Side-chain changes in a minibinder against a NigD-like protein

The starting design, a 72-residue minibinder, lay across the strands of its target, a NigD-like protein from Bacteroidales. It made contact through its first strand, its first and third helices, and its tail. All structures and binding verdicts here came from computation, not experiment.

The target: MKTLKSILFIAGVFLTSLTFHSCLDDDGYSLDKFWIEPATVVPINDNSFYLRTDDGSTLWPAAPIYIHYEAKERQRAWVNYTILGDSIGNYSHSIKINGISDILTKDIAKNLGDENDSVYGTDPVSIKNPKQDIWISDNFLNILFRMNYGGSKKHFVNVIQPDEKNPYLLEFRHNAYFDPAVTSTEGLVCFRMESLPDTNGKTVTLTLRVKTFEGEKEYTLEYNSDKQESSDNSKSINMTGDMDNLE

The starting binder: RFRFRFIELDPETKKLFKKALSLAFDDDEGDNAEISELMSKLKKRSDDNEDARILLRFLRRIFFDRVGLDDD

In silico complex, binder last:
Amino acid sequence: MKTLKSILFIAGVFLTSLTFHSCLDDDGYSLDKFWIEPATVVPINDNSFYLRTDDGSTLWPAAPIYIHYEAKERQRAWVNYTILGDSIGNYSHSIKINGISDILTKDIAKNLGDENDSVYGTDPVSIKNPKQDIWISDNFLNILFRMNYGGSKKHFVNVIQPDEKNPYLLEFRHNAYFDPAVTSTEGLVCFRMESLPDTNGKTVTLTLRVKTFEGEKEYTLEYNSDKQESSDNSKSINMTGDMDNLE
Amino acid sequence: RFRFRFIELDPETKKLFKKALSLAFDDDEGDNAEISELMSKLKKRSDDNEDARILLRFLRRIFFDRVGLDDD
């Protein structure tokens, strides 16, 4: 009796999740409604993971039951998802993953001294909205940048620490490999900041130096190595809020 | 957070966007020439729809990270 009821309950749960493909309305949730944003991939075990968004929300991937994605520690990803329900356990939302694609996620590159220019390049980029397009979350430095792109070669982007005496001074480097400029494009790159000194619960000033088309610029951010969420709501506005219909 | 609808697009444009979304989120796929042609078609078809333009901007970012940046 209990075993049969348990089997029917488990099968009923699977059938419910498999039959939740109604092509019409939602009760605040829709399979036609989706979100796209960057998230941190958080592996749990060999075959399961969850996602943390930069506003501090945690997303449980309840569907599809099987996804072809290798979750890795310290990885950022674009996630396209649909909210399926209210919070579940310790998670903010239960979601259906419509797609997940890794964002280029790198360590801060080794300072090569006199070789920095030849290896990492000196080609310019631009930062359209620095307060929104440069942000820190989960000890990642996230940079949305614009550049010229011809398509003859892949471009090389890095962050270095050019001054051993100031480890919180960072420099963004771009090597275009002489790719002729044909069009303007945007890219998002994320840098693991574990090579920087631990801030030990304090907030310090991080400086990012960038060679731009208008000369060299320095951007400042507040940095706390222990903080998971972004320091403000500007990232949500940059990735989701500017596209939200709620204005 | 961005909400997308396909109701206000002609059937061919919806088909192209569904293909683009599939290519963007499938690390196993994507001939660069196919992606470039698809993005060009979508640009032409998106001029009069703000949601389509926004989705296309995200697709460009996702594709560029894959095809334009060296993972060295």
């Amino acid at each position: 009796m209990k075993t049969l009821k348990s089997i029917l309950f488990i099968a009923g749960v699977f059938l419910t999740s498999l039959t939740f493909h109604s092509c019409l309305d939602d009760d605040g949730y829709s399979l036609d409604k989706f979100w796209i944003e960057p998230a941190t991939v958080v592996p749990i075990n060999d075959n399961s993971f969850y996602l943390r968004t930069d506003d501090g929300s945690t997303l449980w991937p309840a569907a599809p039951i099987y996804i072809h994605y290798e979750a890795k520690e310290r990885q950022r990803a674009w996630v396209n998802y649909t909210i399926l329900g209210d919070s579940i356990g310790n998670y903010s939302h239960s979601i259906k993953i419509n797609g997940i694609s890794d964002i280029l996620t790198k360590d801060i590159a080794k300072n090569l001294g006199d070789e920095n220019d030849s290896v990492y390049g000196t080609d310019p980029v631009s930062i359209k909205n620095p307060k929104q397009d440069i942000w820190i979350s989960d000890n990642f430095l996230n940079i949305l940048f614009r550049m010229n792109y011809g398509g003859s070669k892949k471009h090389f982007v890095n962050v270095i620490q050019p001054d051993e005496k100031n480890p919180y001074l960072l420099e963004f480097r771009h090597n275009a490999y002489f790719d002729p400029a044909v069009t303007s494009t945007e890219g998002l790159v994320c840098f693991r900041m574990e090579s920087l000194p631990d801030t030990n619960g304090k907030t310090v000033t991080l400086t990012l130096r960038v060679k731009t088309f208008e000369g060299e610029k320095e951007y400042t951010l507040e940095y706390n190595s222990d903080k998971q969420e972004s320091s403000d709501n500007s990232k949500s506005i940059n990735m989701t809020g500017d596209m939200d219909n709620l204005e | 957070r961005f909400r997308f609808r396909f109701i206000e697009l002609d059937p061919e444009t919806k088909k192209l966007f569904k293909k683009a979304l599939s290519l963007a989120f499938d690390d196993d796929e994507g001939d660069n020439a196919e992606i470039s042609e698809l993005m060009s078609k979508l640009k032409k078809r998106s001029d009069d729809n703000e949601d389509a333009r926004i989705l296309l901007r995200f697709l460009r970012r996702i594709f560029f990270d894959r095809v334009g940046l060296d993972d060295d």

Each mutant was made from the baseline, the best design so far, and compared with it. Changes always refer to binder residues.

1. R1I/I62V changed Arg1, which lay against the target's Trp35 and Thr240, and Ile62, which met its Trp78. Set against the baseline, the mutant's predicted binding was inferior. The binder shifted, and Ile1 only grazed Thr240, though Val62 still reached Trp78. Either change could have been responsible.

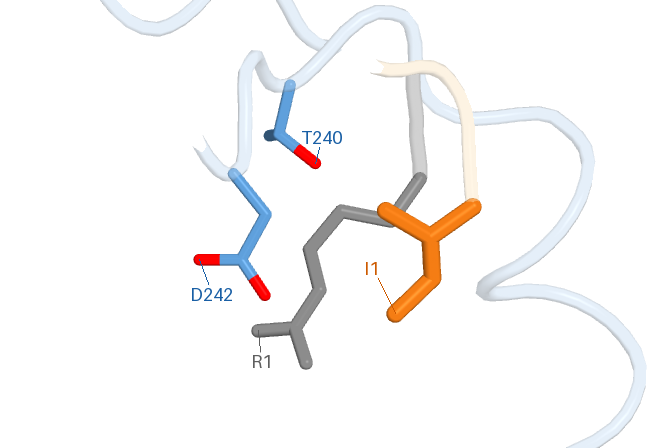
R1I near target Thr240 and Asp242, with the old side chain overlaid in gray, the new one in orange and target residues in blue. Only one of the repeated predictions is pictured each time, with dashes for its possible hydrogen bonds; the text follows the consensus of the predictions, so the two can differ.

2. Next came R1G/F64L, replacing Arg1 again along with Phe64, which nestled among target Met147, Tyr149 and Thr185 to Gly187. Predicted affinity worsened sharply. No reliable pose emerged; perhaps leucine could not fill the space of the broad ring.

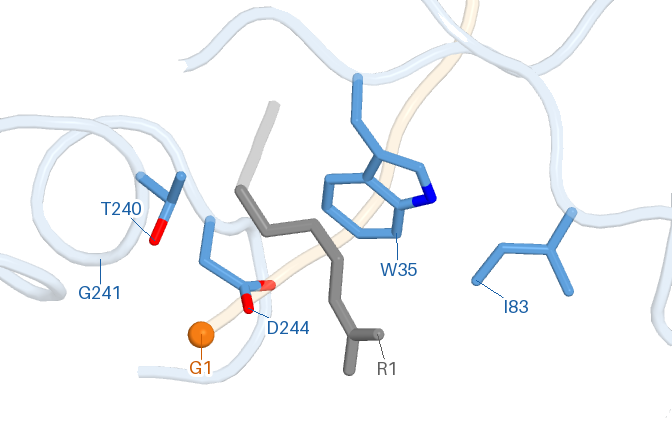
R1G, laid onto the baseline pose, near target Trp35 and Thr240.

3. F25V/F64H/D70L altered Phe64 and two more contacts: Phe25 covered target Trp78 to Asn80 and Gly99 to Ser101, while Asp70 met target His155 and Phe156. With these changes, the modelled complex seemed far more loosely bound. The binder could not be placed reliably, plausibly because two large hydrophobic anchors went at once.

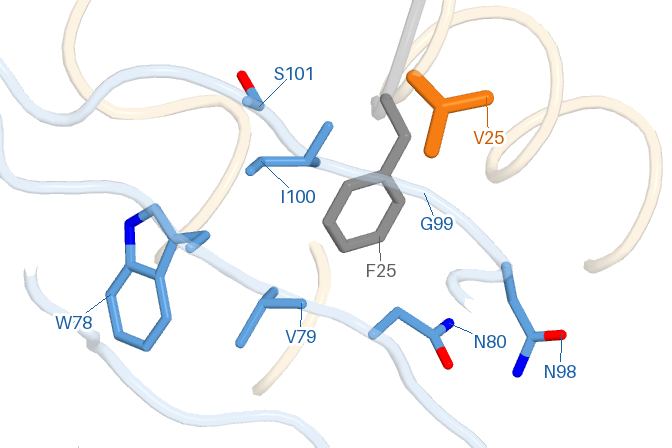
F25V, laid onto the baseline pose, near target Trp78 and Ile100.

4. R3M/F6Y/I62T/R66Q replaced Arg3, against target Lys33; Phe6, without a steady partner; Ile62, on target Trp78; and Arg66, brushing target Ser101 and Lys154. Once these were introduced, what we saw was much looser predicted binding. There was no dependable pose to show which change mattered.

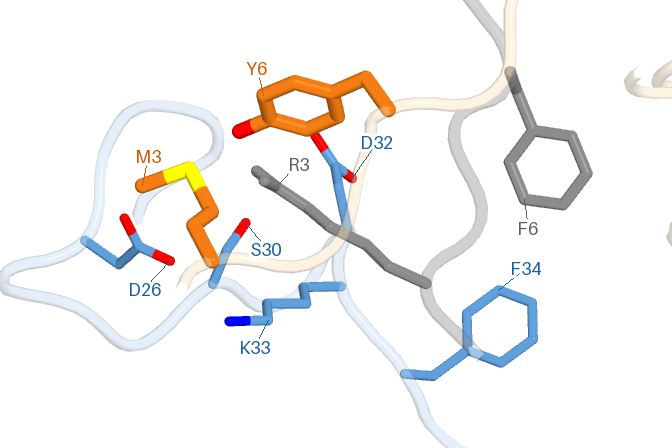
R3M/F6Y, laid onto the baseline pose, near target Lys33 and Phe34.

5. I54S/I62T put small polar residues where isoleucines had touched target Met243 and Trp78, respectively. The mutant was expected to bind far less strongly. Thr62 stayed on Trp78, but Ser54 had no steady partner, the binder moved, and its Phe25 and Phe64 lost contacts. This helix face probably needed to stay hydrophobic.

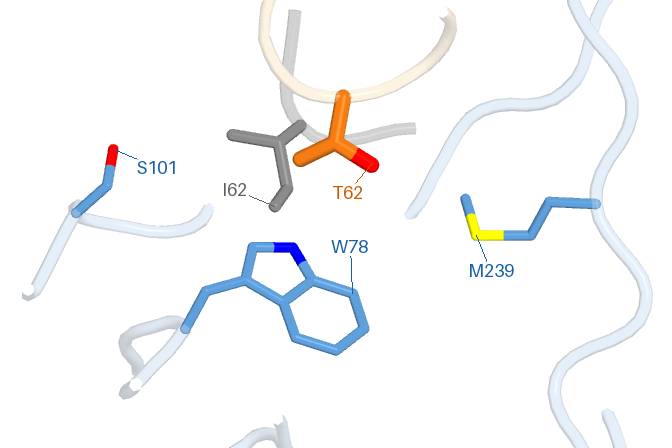
I62T beside target Trp78, Ser101 and Met239.

6. F25S/I54F/D65W/G68K changed Phe25 and Ile54, on target Trp78 and Met243, plus Asp65 and Gly68, hydrogen-bonded to the target backbone at Leu188 and His155. Against the baseline, computed binding was far inferior. No credible placement remained. Losing a ring and crowding the helix could both have contributed.

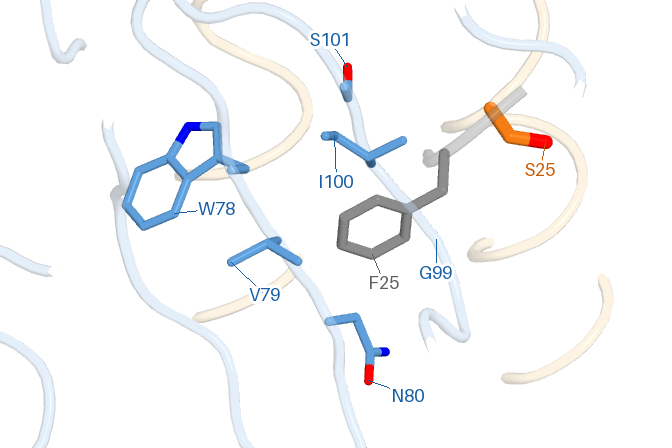
F25S, laid onto the baseline pose, near target Trp78 and Asn80.

7. Then came F25Q/D70S, changing the ring on target Trp78 and the aspartate on target Phe156. Predicted affinity worsened. In a shifted pose, Gln25 only brushed target Ile100, while Ser70 kept the backbone bond to target His155 but left Phe156. Polar glutamine was likely a poor substitute for a flat hydrophobic ring.

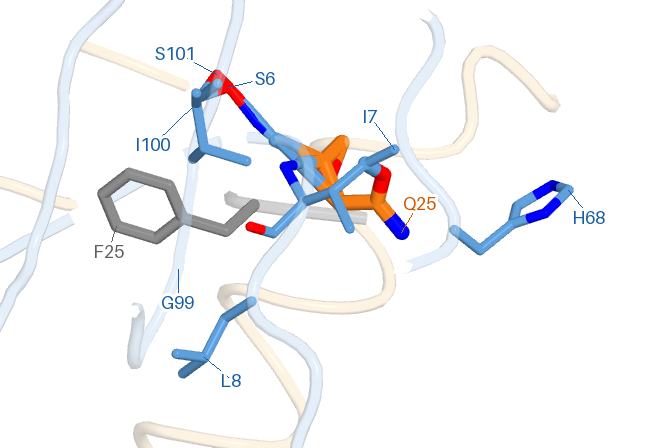
F25Q near target Gly99, Ile100 and Ser101.

8. R1M/R57F/I62F/D72S replaced Arg1, on target Trp35; Arg57, salt-bridged to target Glu186; Ile62, on target Trp78; and Asp72, grazing target Phe156. With these, the modelled complex seemed much more loosely bound. Its arrangement was uncertain, leaving the lost charge pair and added bulk as possible causes.

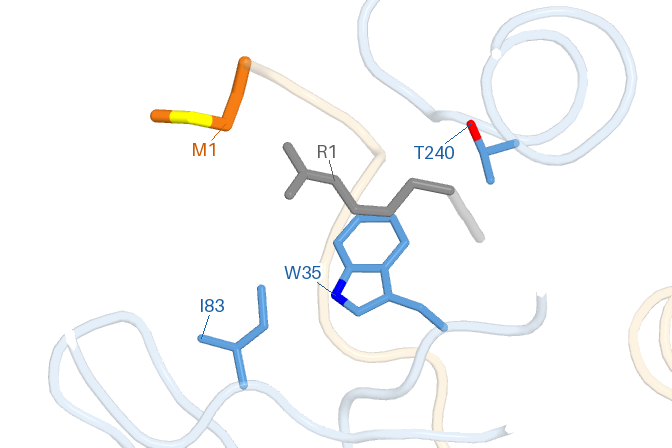
R1M, laid onto the baseline pose, near target Trp35 and Ile83.

9. R3L/R61I removed two positive charges. Arg3 had sat by the target's likewise positive Lys33, and Arg61 had touched its Leu144 and salt-bridged its Glu186. On introducing the pair, we saw far tighter predicted binding, and this became the baseline. Leu3 settled against target Phe34, Trp35 and Leu246, and Ile61 against Glu186. Less repulsion and more hydrophobic packing probably helped, although neither change was tested alone.

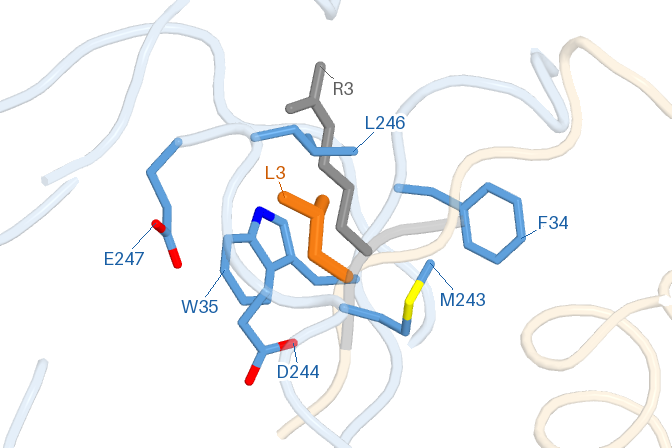
R3L, with the old side chain overlaid, near target Phe34, Trp35 and Leu246.

10. L55E/L69I changed Leu55, which skimmed target Phe34 and Ile36, and Leu69, seated among target Leu104, Phe145 and Val157. The mutant was predicted to bind much less strongly. Glu55 found no steady partner, Ile69 traded Phe145 for target Met147 and His155, and binder Asp65 lost its bond to target Leu188. A charge near hydrophobic residues, or altered branching in the tail, may have been costly.

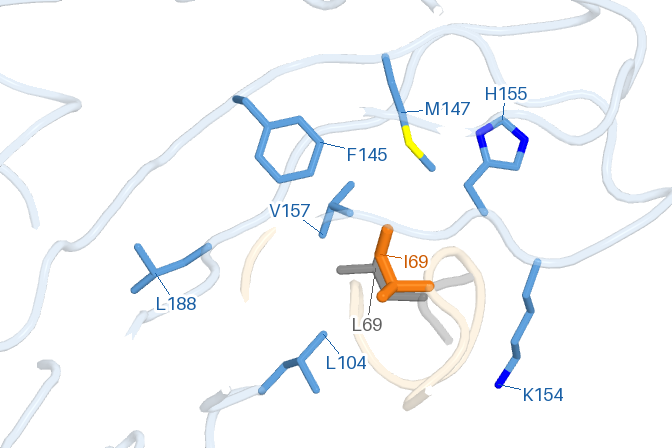
L69I among target Leu104, Phe145, Met147 and Val157.

11. F2S/F64N/L69H put polar residues at Phe2, which touched target Thr240 and shared a backbone bond with target Ile36, and at the well-packed Phe64 and Leu69. Compared with the baseline, predicted binding was far inferior. The binder slid, Ser2 and Asn64 made only glancing contacts, and His69 kept just target Leu104. Lost hydrophobic burial was the likely cause.

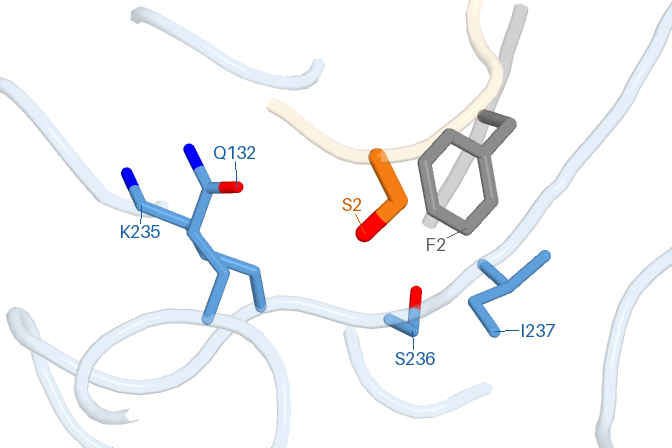
F2S, with the old side chain overlaid, near target Lys235, Ser236 and Ile237.

12. E50D/D72V followed, at Glu50, which grazed target Thr240, and Asp72, which grazed target Lys106 and Phe156. Predicted affinity was roughly maintained, and the baseline stayed. Asp50 had no steady contact and Val72 still touched only lightly, suggesting that both positions were peripheral.

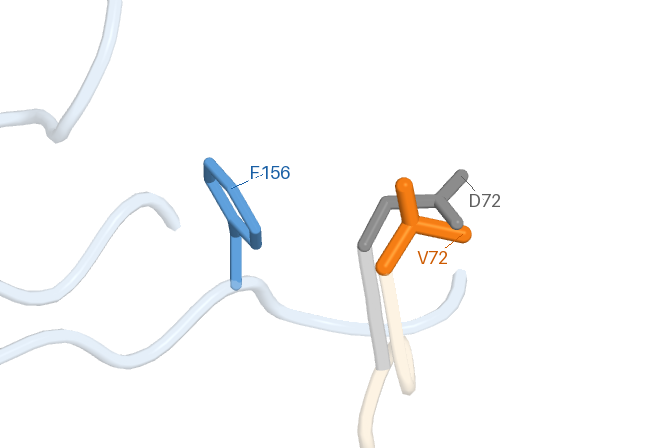
D72V near target Phe156.

13. R1E/D71V reversed the charge of Arg1, now resting on target Trp35 and salt-bridged to target Glu37 and Asp55, and replaced Asp71, which brushed target Leu104. With both, the modelled complex seemed more loosely bound. Val71 still brushed Leu104, but the binder moved and its first strand lost backbone bonds to target Phe34 and Ile36. The target's acids may have repelled Glu1.

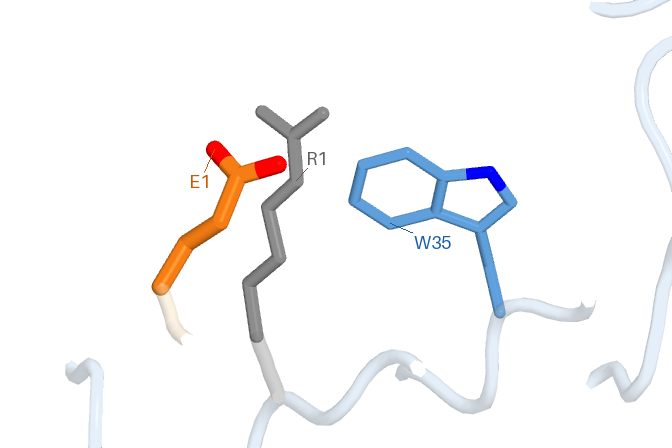
R1E, with the old side chain overlaid, near target Trp35.

14. K18Y/I61H/V67W/D70T changed Lys18, on target Leu31; Ile61, on target Glu186; Val67, skimming target Tyr149 and Lys154; and Asp70, along target His155 and Phe156. When these went in, we saw much looser computed binding. The pose changed, and binder Leu3 left target Phe34. Yet His61 and Thr70 both gained neighbours, so the contacts did not readily explain so large a drop.

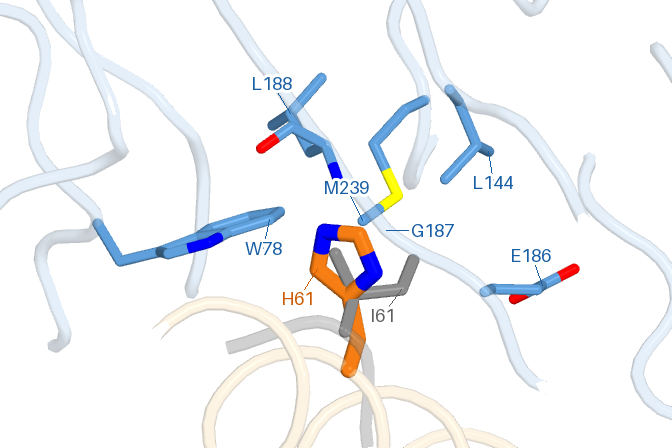
I61H among target Trp78, Glu186, Gly187 and Met239.

15. F2Q/L3F/R5D/D70V changed Phe2, on target Thr240; Leu3, on target Phe34, Trp35 and Leu246; Arg5, near the target's positive Lys33; and Asp70, on target Phe156. The mutant was expected to bind more strongly and became the baseline. Gln2 kept the backbone bond to target Ile36, Phe3 lay on Lys33 and Trp35, and Asp5 met Lys33, though close to the target's negative Asp32. Val70 spread across target Lys154 to Phe156, and binder Phe4 gained a backbone bond to Lys33. Better strand pairing and tail packing may both have helped.

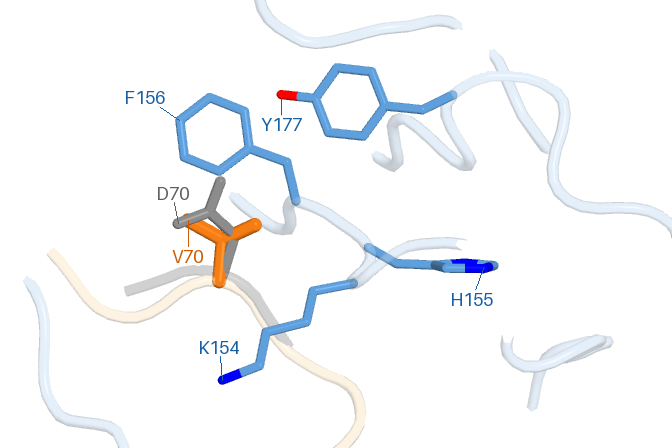
D70V beside target Lys154, His155 and Phe156.

16. R1G/F6L/K18Q replaced Arg1, paired with target Glu37 and Asp55; Phe6, on target Leu31 and Phe34; and Lys18, also on Leu31. Set against the baseline, predicted binding was superior, and the changes were kept. Gly1 bonded to Glu37 through its own backbone, Leu6 preserved the ring's contacts, and Gln18 added a hydrogen bond to the backbone of target Tyr29. These bonds perhaps offset the lost salt bridges. Since glycine was tolerated here, F64L became the likelier culprit in the second mutant.

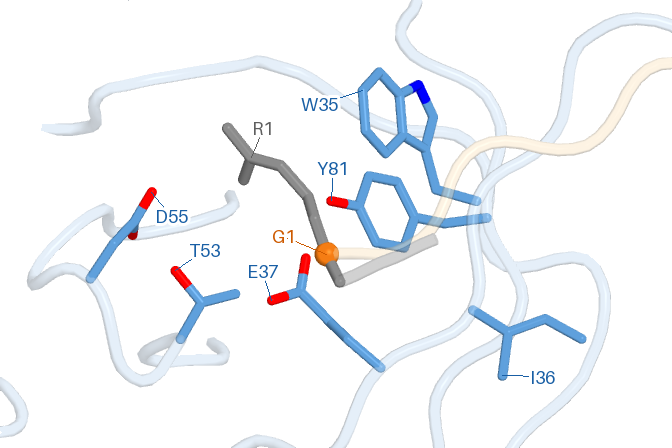
R1G near target Trp35, Glu37 and Asp55.

That last mutant was the best design overall, with far stronger predicted binding than the start and a confidently modelled interface. Relative to the start, it carried R1G/F2Q/R3F/R5D/F6L/K18Q/R61I/D70V.

Its sequence: GQFFDLIELDPETKKLFQKALSLAFDDDEGDNAEISELMSKLKKRSDDNEDARILLRFLRIIFFDRVGLVDD

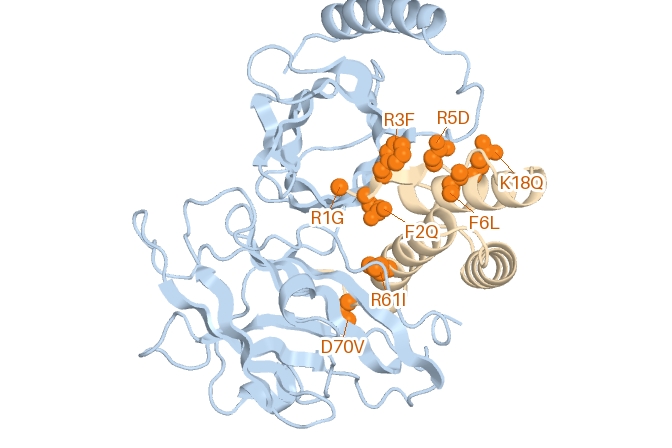
The final complex, with the target pale blue, the binder pale orange and side chains differing from the start as orange spheres.

So what did this target want? The predictions favored hydrophobic anchors on the binder: Phe25, Phe58 and Ile62 around target Trp78, Phe64 by target Met147 and Tyr149, and Leu69 among target Leu104, Phe145 and Val157. Beside them, the best design kept Arg57 paired with target Glu186 and Asp65 bonded to target Leu188.

They also favored backbone pairing at both ends of the binder, with its first strand along target Lys33 to Ile36 and its tail along target His155. Predicted gains came with hydrophobic side chains in place of charges at binder positions 3, 61 and 70, and with a hydrogen-bonding glutamine at 18.

Because changes always came in groups, each single-position lesson remained an inference. Within that limit, the predictions argued against shrinking the anchors or making them polar, against positive charge beside target Lys33, and against acids at binder positions 1 and 55.